Target sequence (anti-sigma factor antagonist): MADNREAVGHGRLTVVRTETDDITVLGLDGEIDHQSVGGLTRALSPADTAAGRRVVVDLSQVTFMDSSGVNALIGAFHSTQTAQGWLRLVGARGAVLRTLQLVGLDTFVPFHPTLEDALAATDPDN

Starting minibinder sequence (75 residues): MKKFKKKMKKAKKKIEKAIAKGDKDPEKYKKLFKEVLTIYSEYWEENGDKNVDEAGSFLDDIFSSADPVLKELAQ

The predicted pose of the binder on its target:
């Protein structure tokens, strides 16, 4: 499996991008708020990934998320659907998980406990 | 877009009313936010990328106004 890592820091958030088998994996570390979310939105941009169709966002190291993070993930979901791909979230826990469940994103986007599970899951029917 | 705007403004008013009352019931907010996402998802399915930036701005407006209550309830 080829490992094409790129790391970008922005405020209190680090974003590590890895490309594997036409899947973009974004490993996030830190806090997501309107000051830091720019790094995430840039990494989610279709122009910044090979196809931008199949995206895993690993939230396992994210300790805080406000509405700016929620909005970025909803936008990414829409972008991947337009490209006939998918968005999968990994490792949301604690307050981050509760925020995403409060806004209902879990009814639209698959949540997985581990990156391995997200990469192994079958593509949705579409 | 006209139906979408009307639905989003109505959903926003419900959220603003709950916040103004100091409502802290997580299930109340889950229902309100789910309505918002359903409206957005239905717009997206009907319209794809047409006016997506404008539709997104309504979403941003609603969720940013709710940030304090989201933060309180997620703790």
């Amino acid at each position: 499996m080829a490992d094409n890592r790129e790391a970008v820091g922005h405020g209190r958030l680090t974003v590590v991008r890895t490309e594997t088998d036409d899947i973009t994996v974004l490993g996030l570390d830190g806090e997501i708020d309107h000051q830091s979310v720019g790094g995430l939105t840039r990494a989610l941009s279709p122009a910044d990934t090979a196809a931008g169709r199949r995206v895993v966002v690993d939230l396992s190291q994210v300790t805080f998320m406000d509405s700016s993070g929620v909005n970025a993930l909803i936008g990414a979901f829409h972008s991947t659907q337009t490209a006939q791909g998918w968005l999968r979230l990994v490792g949301a826990r604690g307050a981050v998980l509760r925020t995403l469940q409060l806004v209902g994103l879990d009814t639209f986007v698959p949540f997985h406990p581990t990156l391995e599970d997200a990469l192994a899951a079958t593509d949705p029917d579409n | 877009m006209k139906k979408f705007k009307k639905k989003m403004k109505k959903a926003k008013k419900k959220i603003e009313k709950a916040i103004a009352k100091g409502d802290k019931d997580p299930e109340k907010y889950k229902k309100l936010f789910k309505e918002v996402l359903t409206i957005y998802s239905e717009y997206w399915e009907e319209n794809g990328d047409k006016n997506v930036d404008e539709a997104g701005s309504f979403l941003d407006d609603i969720f940013s106004s709710a940030d304090p209550v989201l933060k309180e309830l997620a703790q």

The site is a mostly helical surface of the target, where nonpolar Ile74, Leu102, Val103 and Phe108 lie alongside polar residues such as Ser67, Asn71, His78 and Arg98. The binder meets it with helix 2, including Phe33, Leu37, Tyr40 and Trp44, and helix 3, including Leu59, Phe63, Leu70, Leu73 and Ala74.

All structures and effects described here come from computation, and none has been measured experimentally. Each mutant carries replacements in the binder and is compared with the baseline, the best design so far, from which it is made.

## Mutant 1: Leu59Val

The Leu59Val mutant's predicted grip on the target is about as tight as before. Leu59 rests against target Ile74, whereas the shorter valine only grazes Ile74 and Asn71. Binder Asp60 also loses its hydrogen bond to target Asn71, so neither contact appears essential. The starting design remains the baseline.

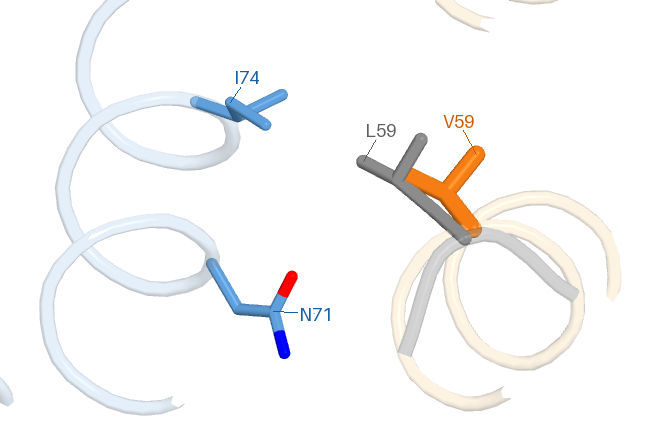
Leu59Val beside target Asn71 and Ile74, with the old side chain in gray, the new one in orange and target residues in blue. Dashes in these pictures mark polar contacts in a single prediction; a bond that most other predictions lack is treated as absent in the text.

## Mutant 2: Lys71Glu

With Lys71Glu, predicted binding stays roughly level. Both side chains lie against target Phe64 despite their opposite charges, which suggests that charge matters little at this helix 3 position. The replacement is not kept.

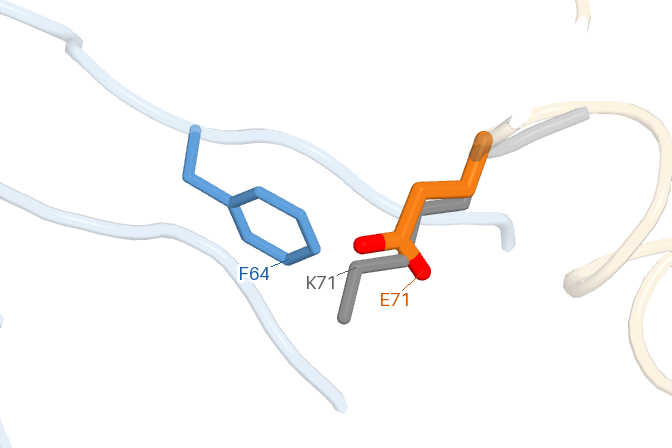
Lys71Glu beside target Phe64.

## Mutant 3: Asp67Thr and Ala74Gln

Modelled binding after Asp67Thr and Ala74Gln is much weaker. In the baseline, Asp67 hydrogen-bonds to the side chain and backbone of target Ser67, despite the like charge of target Asp66 nearby. Binder Ala74 fits against target Ala95 and Thr99, and its backbone hydrogen-bonds to Arg98. The mutant cannot be placed reliably on the target, so its contacts are unknown, and neither replacement can be singled out. Both are discarded.

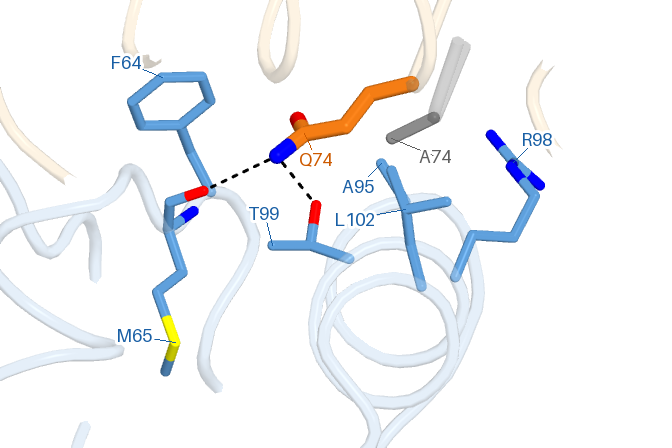
Ala74Gln with target Phe64, Met65, Ala95, Arg98, Thr99 and Leu102.

## Mutant 4: Ser41Trp and Leu70Tyr

Together, Ser41Trp and Leu70Tyr seem to hurt predicted binding badly. Ser41 touches target Phe108, and tryptophan extends to Phe77 and His78 as well. Tyr70 keeps the leucine's contacts with target Leu102 and Val103 and adds Ser67 and Thr99. New hydrogen bonds form to target His78, but binder Leu59 and Asp60 lose their packing against target Ile74 and Asn71. The added bulk may shift how the helices sit. The baseline is unchanged.

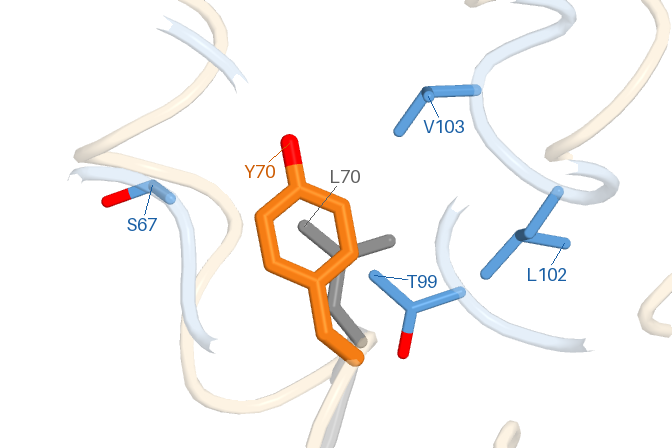
Leu70Tyr with target Ser67, Thr99, Leu102 and Val103.

## Mutant 5: Phe33Tyr

The Phe33Tyr mutant's computed grip is far looser than before. Either ring contacts target Leu102 and Val103, while binder Phe63 trades target Val103 for Val70. Tyrosine adds only a hydroxyl, so a likely cost is burying a polar group against a nonpolar patch without a hydrogen-bond partner. Phe33 is retained.

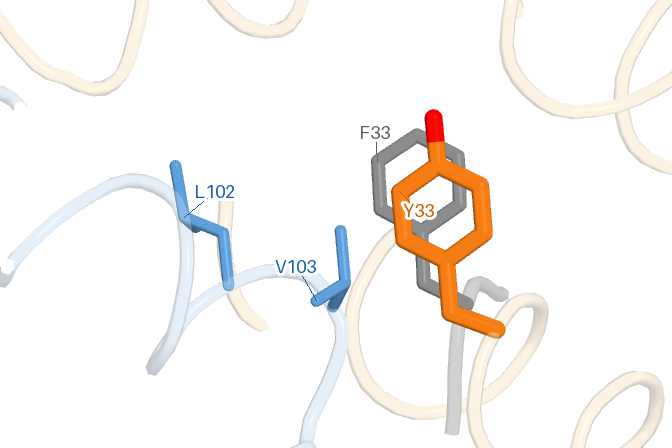
Phe33Tyr beside target Leu102 and Val103.

## Mutant 6: Leu59Asp

With Leu59Asp, predicted binding goes down. Aspartate gives up the contact with target Ile74 and only brushes Asn71, while binder Asp60 loses both its hydrogen bond and its packing with that asparagine. Because valine is tolerated here, the penalty probably reflects a charge placed near a nonpolar surface and next to Asp60, more than a loss of size. Leu59 stays.

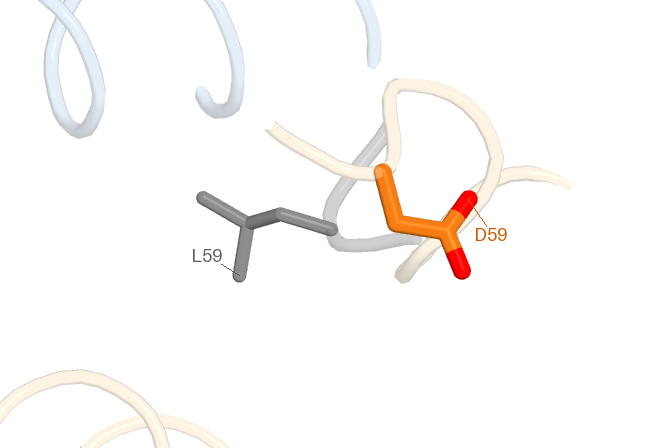
Leu59Asp, with the old binder laid onto the new pose and no target residue near enough to draw.

## Mutant 7: Phe63Tyr and Leu73Gln

Binding after Phe63Tyr and Leu73Gln is predicted to be much weaker. Tyr63 keeps the phenylalanine's contacts with target Ile74 and Val103 and adds Val70 and Asn71. Gln73, like the leucine, touches target Leu102. Binder Leu70, however, loses contact with target Leu102 and Val103. Both replacements bring polar groups to a nonpolar surface, and either could be responsible. Neither is kept.

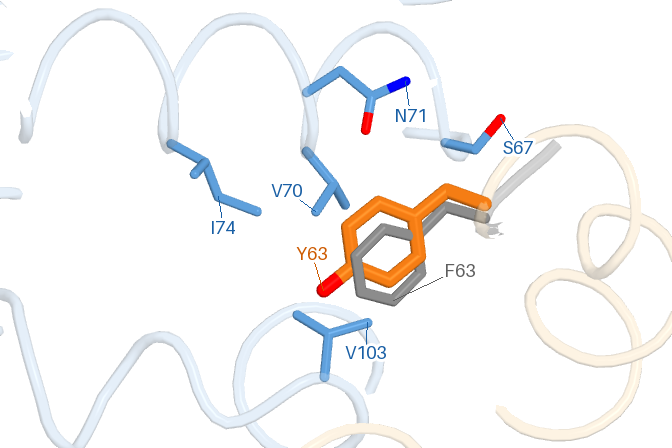
Phe63Tyr with target Ser67, Val70, Asn71, Ile74 and Val103.

## Mutant 8: Ser41Arg and Asp60Tyr

Together, Ser41Arg and Asp60Tyr seem to matter little for modelled binding. Arg41 still touches target Phe108. Tyr60 still lies against target Asn71, with the hydrogen bond now made through the binder's backbone. Binder Asp49 gains a hydrogen bond to target Thr82, and binder Phe63 reaches target Val70, without a net benefit. The baseline stands.

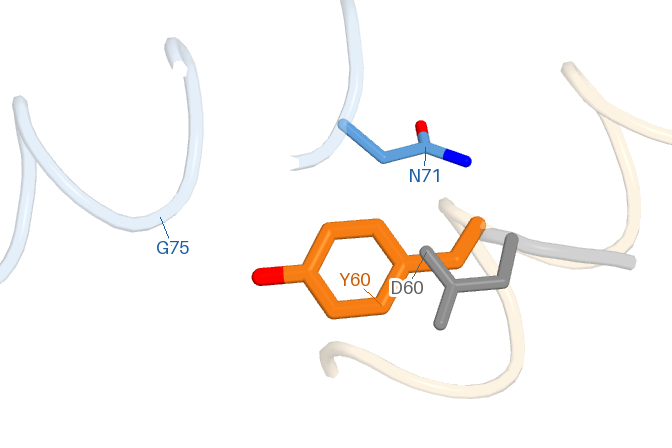
Asp60Tyr beside target Asn71 and Gly75.

## Mutant 9: Ala74Leu

The Ala74Leu mutant's predicted grip is much looser than the baseline's. Leucine contacts target Arg98 and Thr99 but lacks the alanine's contact with Ala95 and its backbone hydrogen bond to Arg98. Binder Leu70 and Asp60 also lose packing against target Val103 and Asn71, respectively. The end of helix 3 appears to need a small side chain to sit close to the target, and Ala74 is retained.

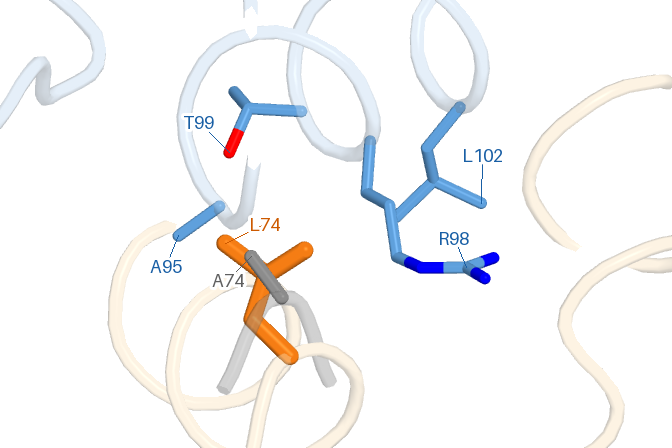
Ala74Leu with target Ala95, Arg98, Thr99 and Leu102.

## Mutant 10: Gly56Gln

With Gly56Gln, predicted binding goes up. Gly56, in helix 3, has no stable contact with the target, whereas glutamine reaches far enough to hydrogen-bond to the backbone of target Asn71. That bond plausibly explains the gain, and replacing a flexible glycine may also steady the helix. This mutant becomes the baseline.

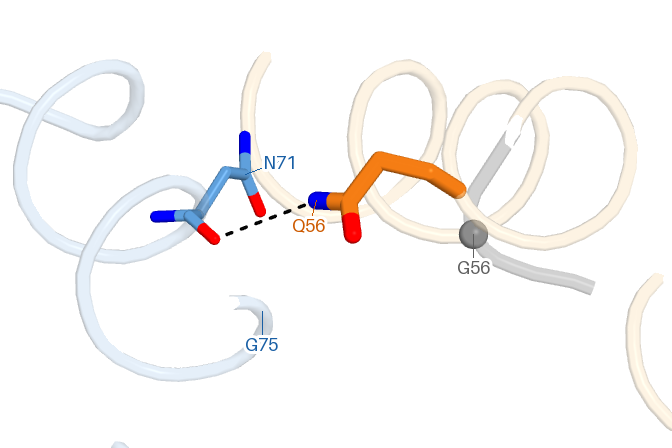
Gly56Gln beside target Asn71 and Gly75.

## Mutant 11: Tyr40Gln

Computed binding after Tyr40Gln is weaker. In the new baseline, Tyr40 spans target Ile74 and His78, but glutamine reaches only His78. Binder Ser41 also loses a hydrogen bond to that histidine, while binder Trp44 gains contact with target Thr82. Reduced cover of Ile74 may contribute in this setting. The replacement is dropped.

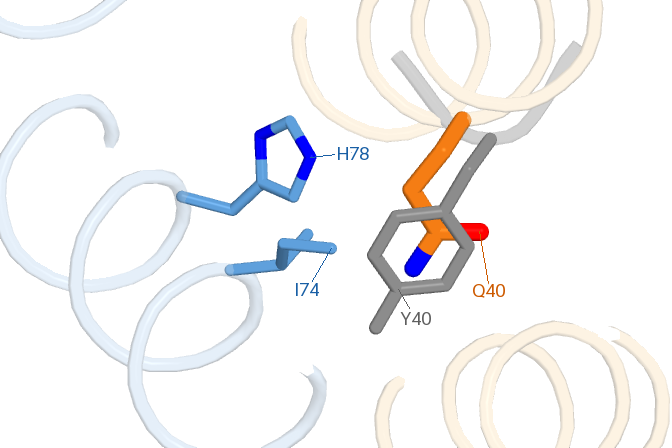
Tyr40Gln beside target Ile74 and His78.

## Mutant 12: Phe63Leu and Ala74Leu

The combination of Phe63Leu and Ala74Leu seems to hurt predicted binding severely. Position 63 moves from target Ile74 and Val103 to Val70 and Asn71. Leu74 keeps the backbone hydrogen bond to target Arg98 this time but exchanges Ala95 for Leu102. Binder Leu70 and Leu73 lose target Val103 and Leu102, respectively. Since Ala74Leu is very costly alone, the effect of Phe63Leu is unresolved. Neither is carried forward.

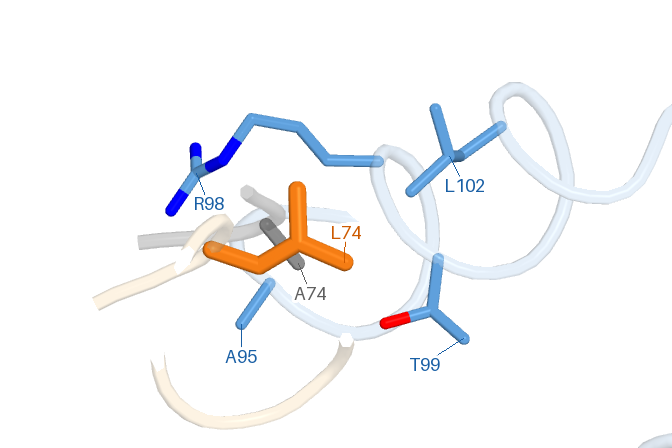
Ala74Leu among target Ala95, Arg98, Thr99 and Leu102.

## Mutant 13: Lys30Arg and Thr38Lys

With Lys30Arg and Thr38Lys, the modelled grip on the target is tighter than before. Lys30 simply rests against target Leu102. Arginine keeps that contact and adds a salt bridge to target Asp106 and a hydrogen bond to the backbone of Gln101, as suits a guanidinium group able to engage several acceptors. Binder Trp44 also gains contact with target Thr82. Position 38 has no lasting target contact before or after, so Arg30 is the likelier cause, although it is not tested alone. Both replacements join Gln56 in the baseline.

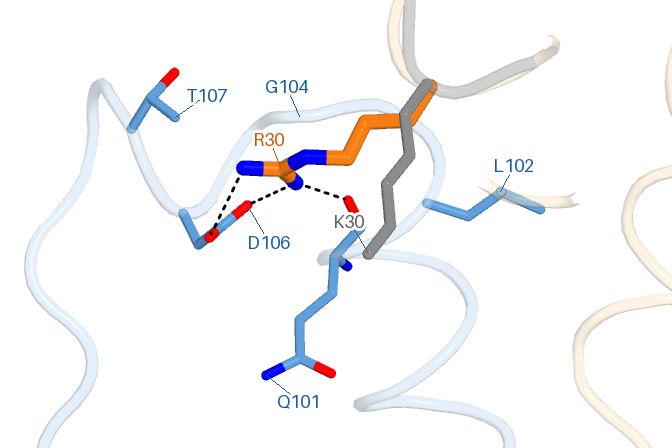
Lys30Arg with target Gln101, Leu102, Gly104, Asp106 and Thr107.

## Mutant 14: Tyr40Gln

When Tyr40Gln is made in this baseline, predicted binding goes down. The tyrosine ring lies against target Ile74 and His78, whereas glutamine makes only glancing contact with His78. As in mutant 11, glutamine appears to be a poor substitute while binder Trp44 is present. Tyr40 is retained.

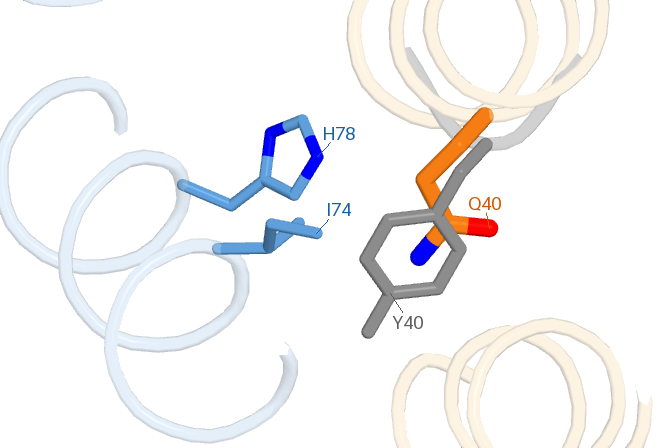
Tyr40Gln with target Ile74 and His78.

## Mutant 15: Tyr29Phe and Lys71Gln

Expected binding after Tyr29Phe and Lys71Gln is about the same. Either ring at position 29 only skims target Leu102. Lys71 has no persistent contact in this baseline, while glutamine touches target Phe64 and hydrogen-bonds to the backbone of Met65. These additions bring no evident benefit, in keeping with the earlier tolerance of Lys71Glu. The baseline is unchanged.

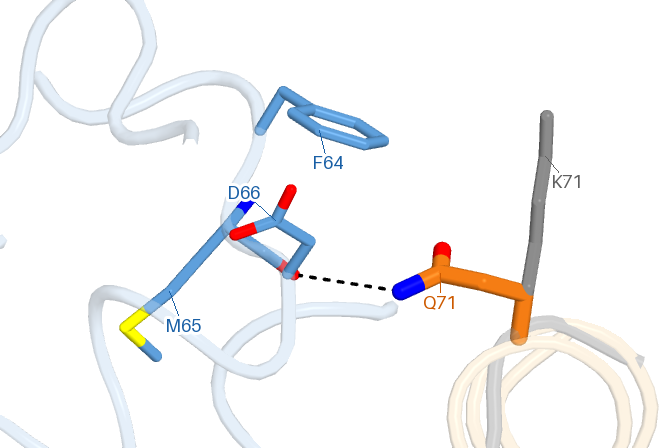
Lys71Gln beside target Phe64, Met65 and Asp66.

## Mutant 16: Tyr40Asn and Trp44Thr

Together, Tyr40Asn and Trp44Thr seem to make little difference to computed binding. Asn40 scarcely reaches target Ile74 and His78, and Thr44 keeps target His78 but loses Ser79 and Thr82. Elsewhere, binder Lys34, Leu37 and Phe63 gain contacts with target Thr107, Leu105 and Val70, while binder Leu59 and Ala74 lose target Ile74 and Ala95. Given the cost of Tyr40Gln, the contacts do not readily explain this result, although the rearrangement may compensate. The pair is not adopted.

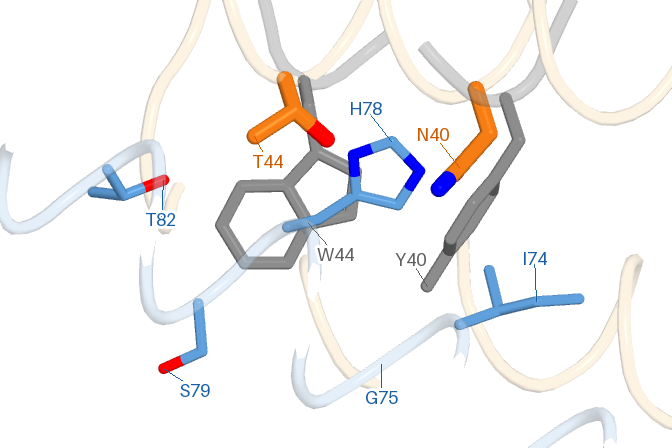
Trp44Thr and Tyr40Asn with target Ile74, Gly75, His78, Ser79 and Thr82.

## Mutant 17: Trp44His

The Trp44His mutant's predicted grip is not appreciably tighter or looser than before. Histidine keeps the contact with target His78 but not those with Ser79 and Thr82, and binder Ala74 loses target Ala95. As in mutant 16, the extra reach of tryptophan appears dispensable. The baseline stands.

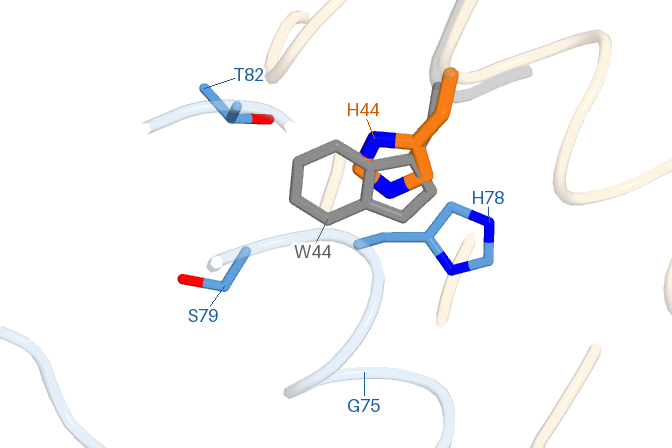
Trp44His with target Gly75, His78, Ser79 and Thr82.

## Final design and interface preferences

The best design overall is mutant 13, which carries Lys30Arg, Thr38Lys and Gly56Gln. It is predicted to bind better than the starting design, and its interface is modelled with confidence.

Final sequence: MKKFKKKMKKAKKKIEKAIAKGDKDPEKYRKLFKEVLKIYSEYWEENGDKNVDEAQSFLDDIFSSADPVLKELAQ

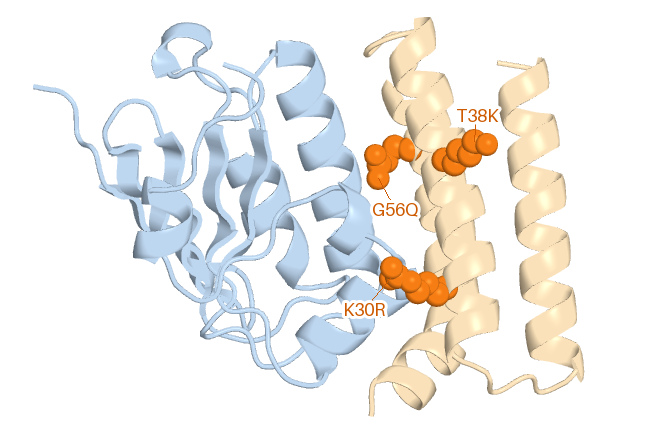
The final complex, with the target in pale blue, the binder in pale orange and the side chains that differ from the start as orange spheres.

The predictions favor a nonpolar binder face over target Ile74, Leu102, Val103 and Phe108, supplied by Phe33, Phe63, Leu70, Leu73 and the untested Leu37. Support is most direct for phenylalanine at 33, since positions 63, 70 and 73 are changed only in pairs. A small residue is preferred at binder position 74, and a nonpolar one at 59.

Around this core, the predictions favor long polar side chains: glutamine at 56 to reach the backbone of target Asn71, and probably arginine at 30 to engage target Gln101 and Asp106. Binder Asp67, which hydrogen-bonds to target Ser67, is reasonable to keep, although its contribution is not isolated. Tyrosine is preferred to glutamine at binder position 40, but asparagine is tolerated there alongside Thr44. Positions 44 and 71 accept varied side chains.

The changes that the predictions disfavor are a hydroxyl on the ring at 33, aspartate at 59, extra bulk at 74, and the paired replacements that make the core bulkier or more polar, even when they add contacts.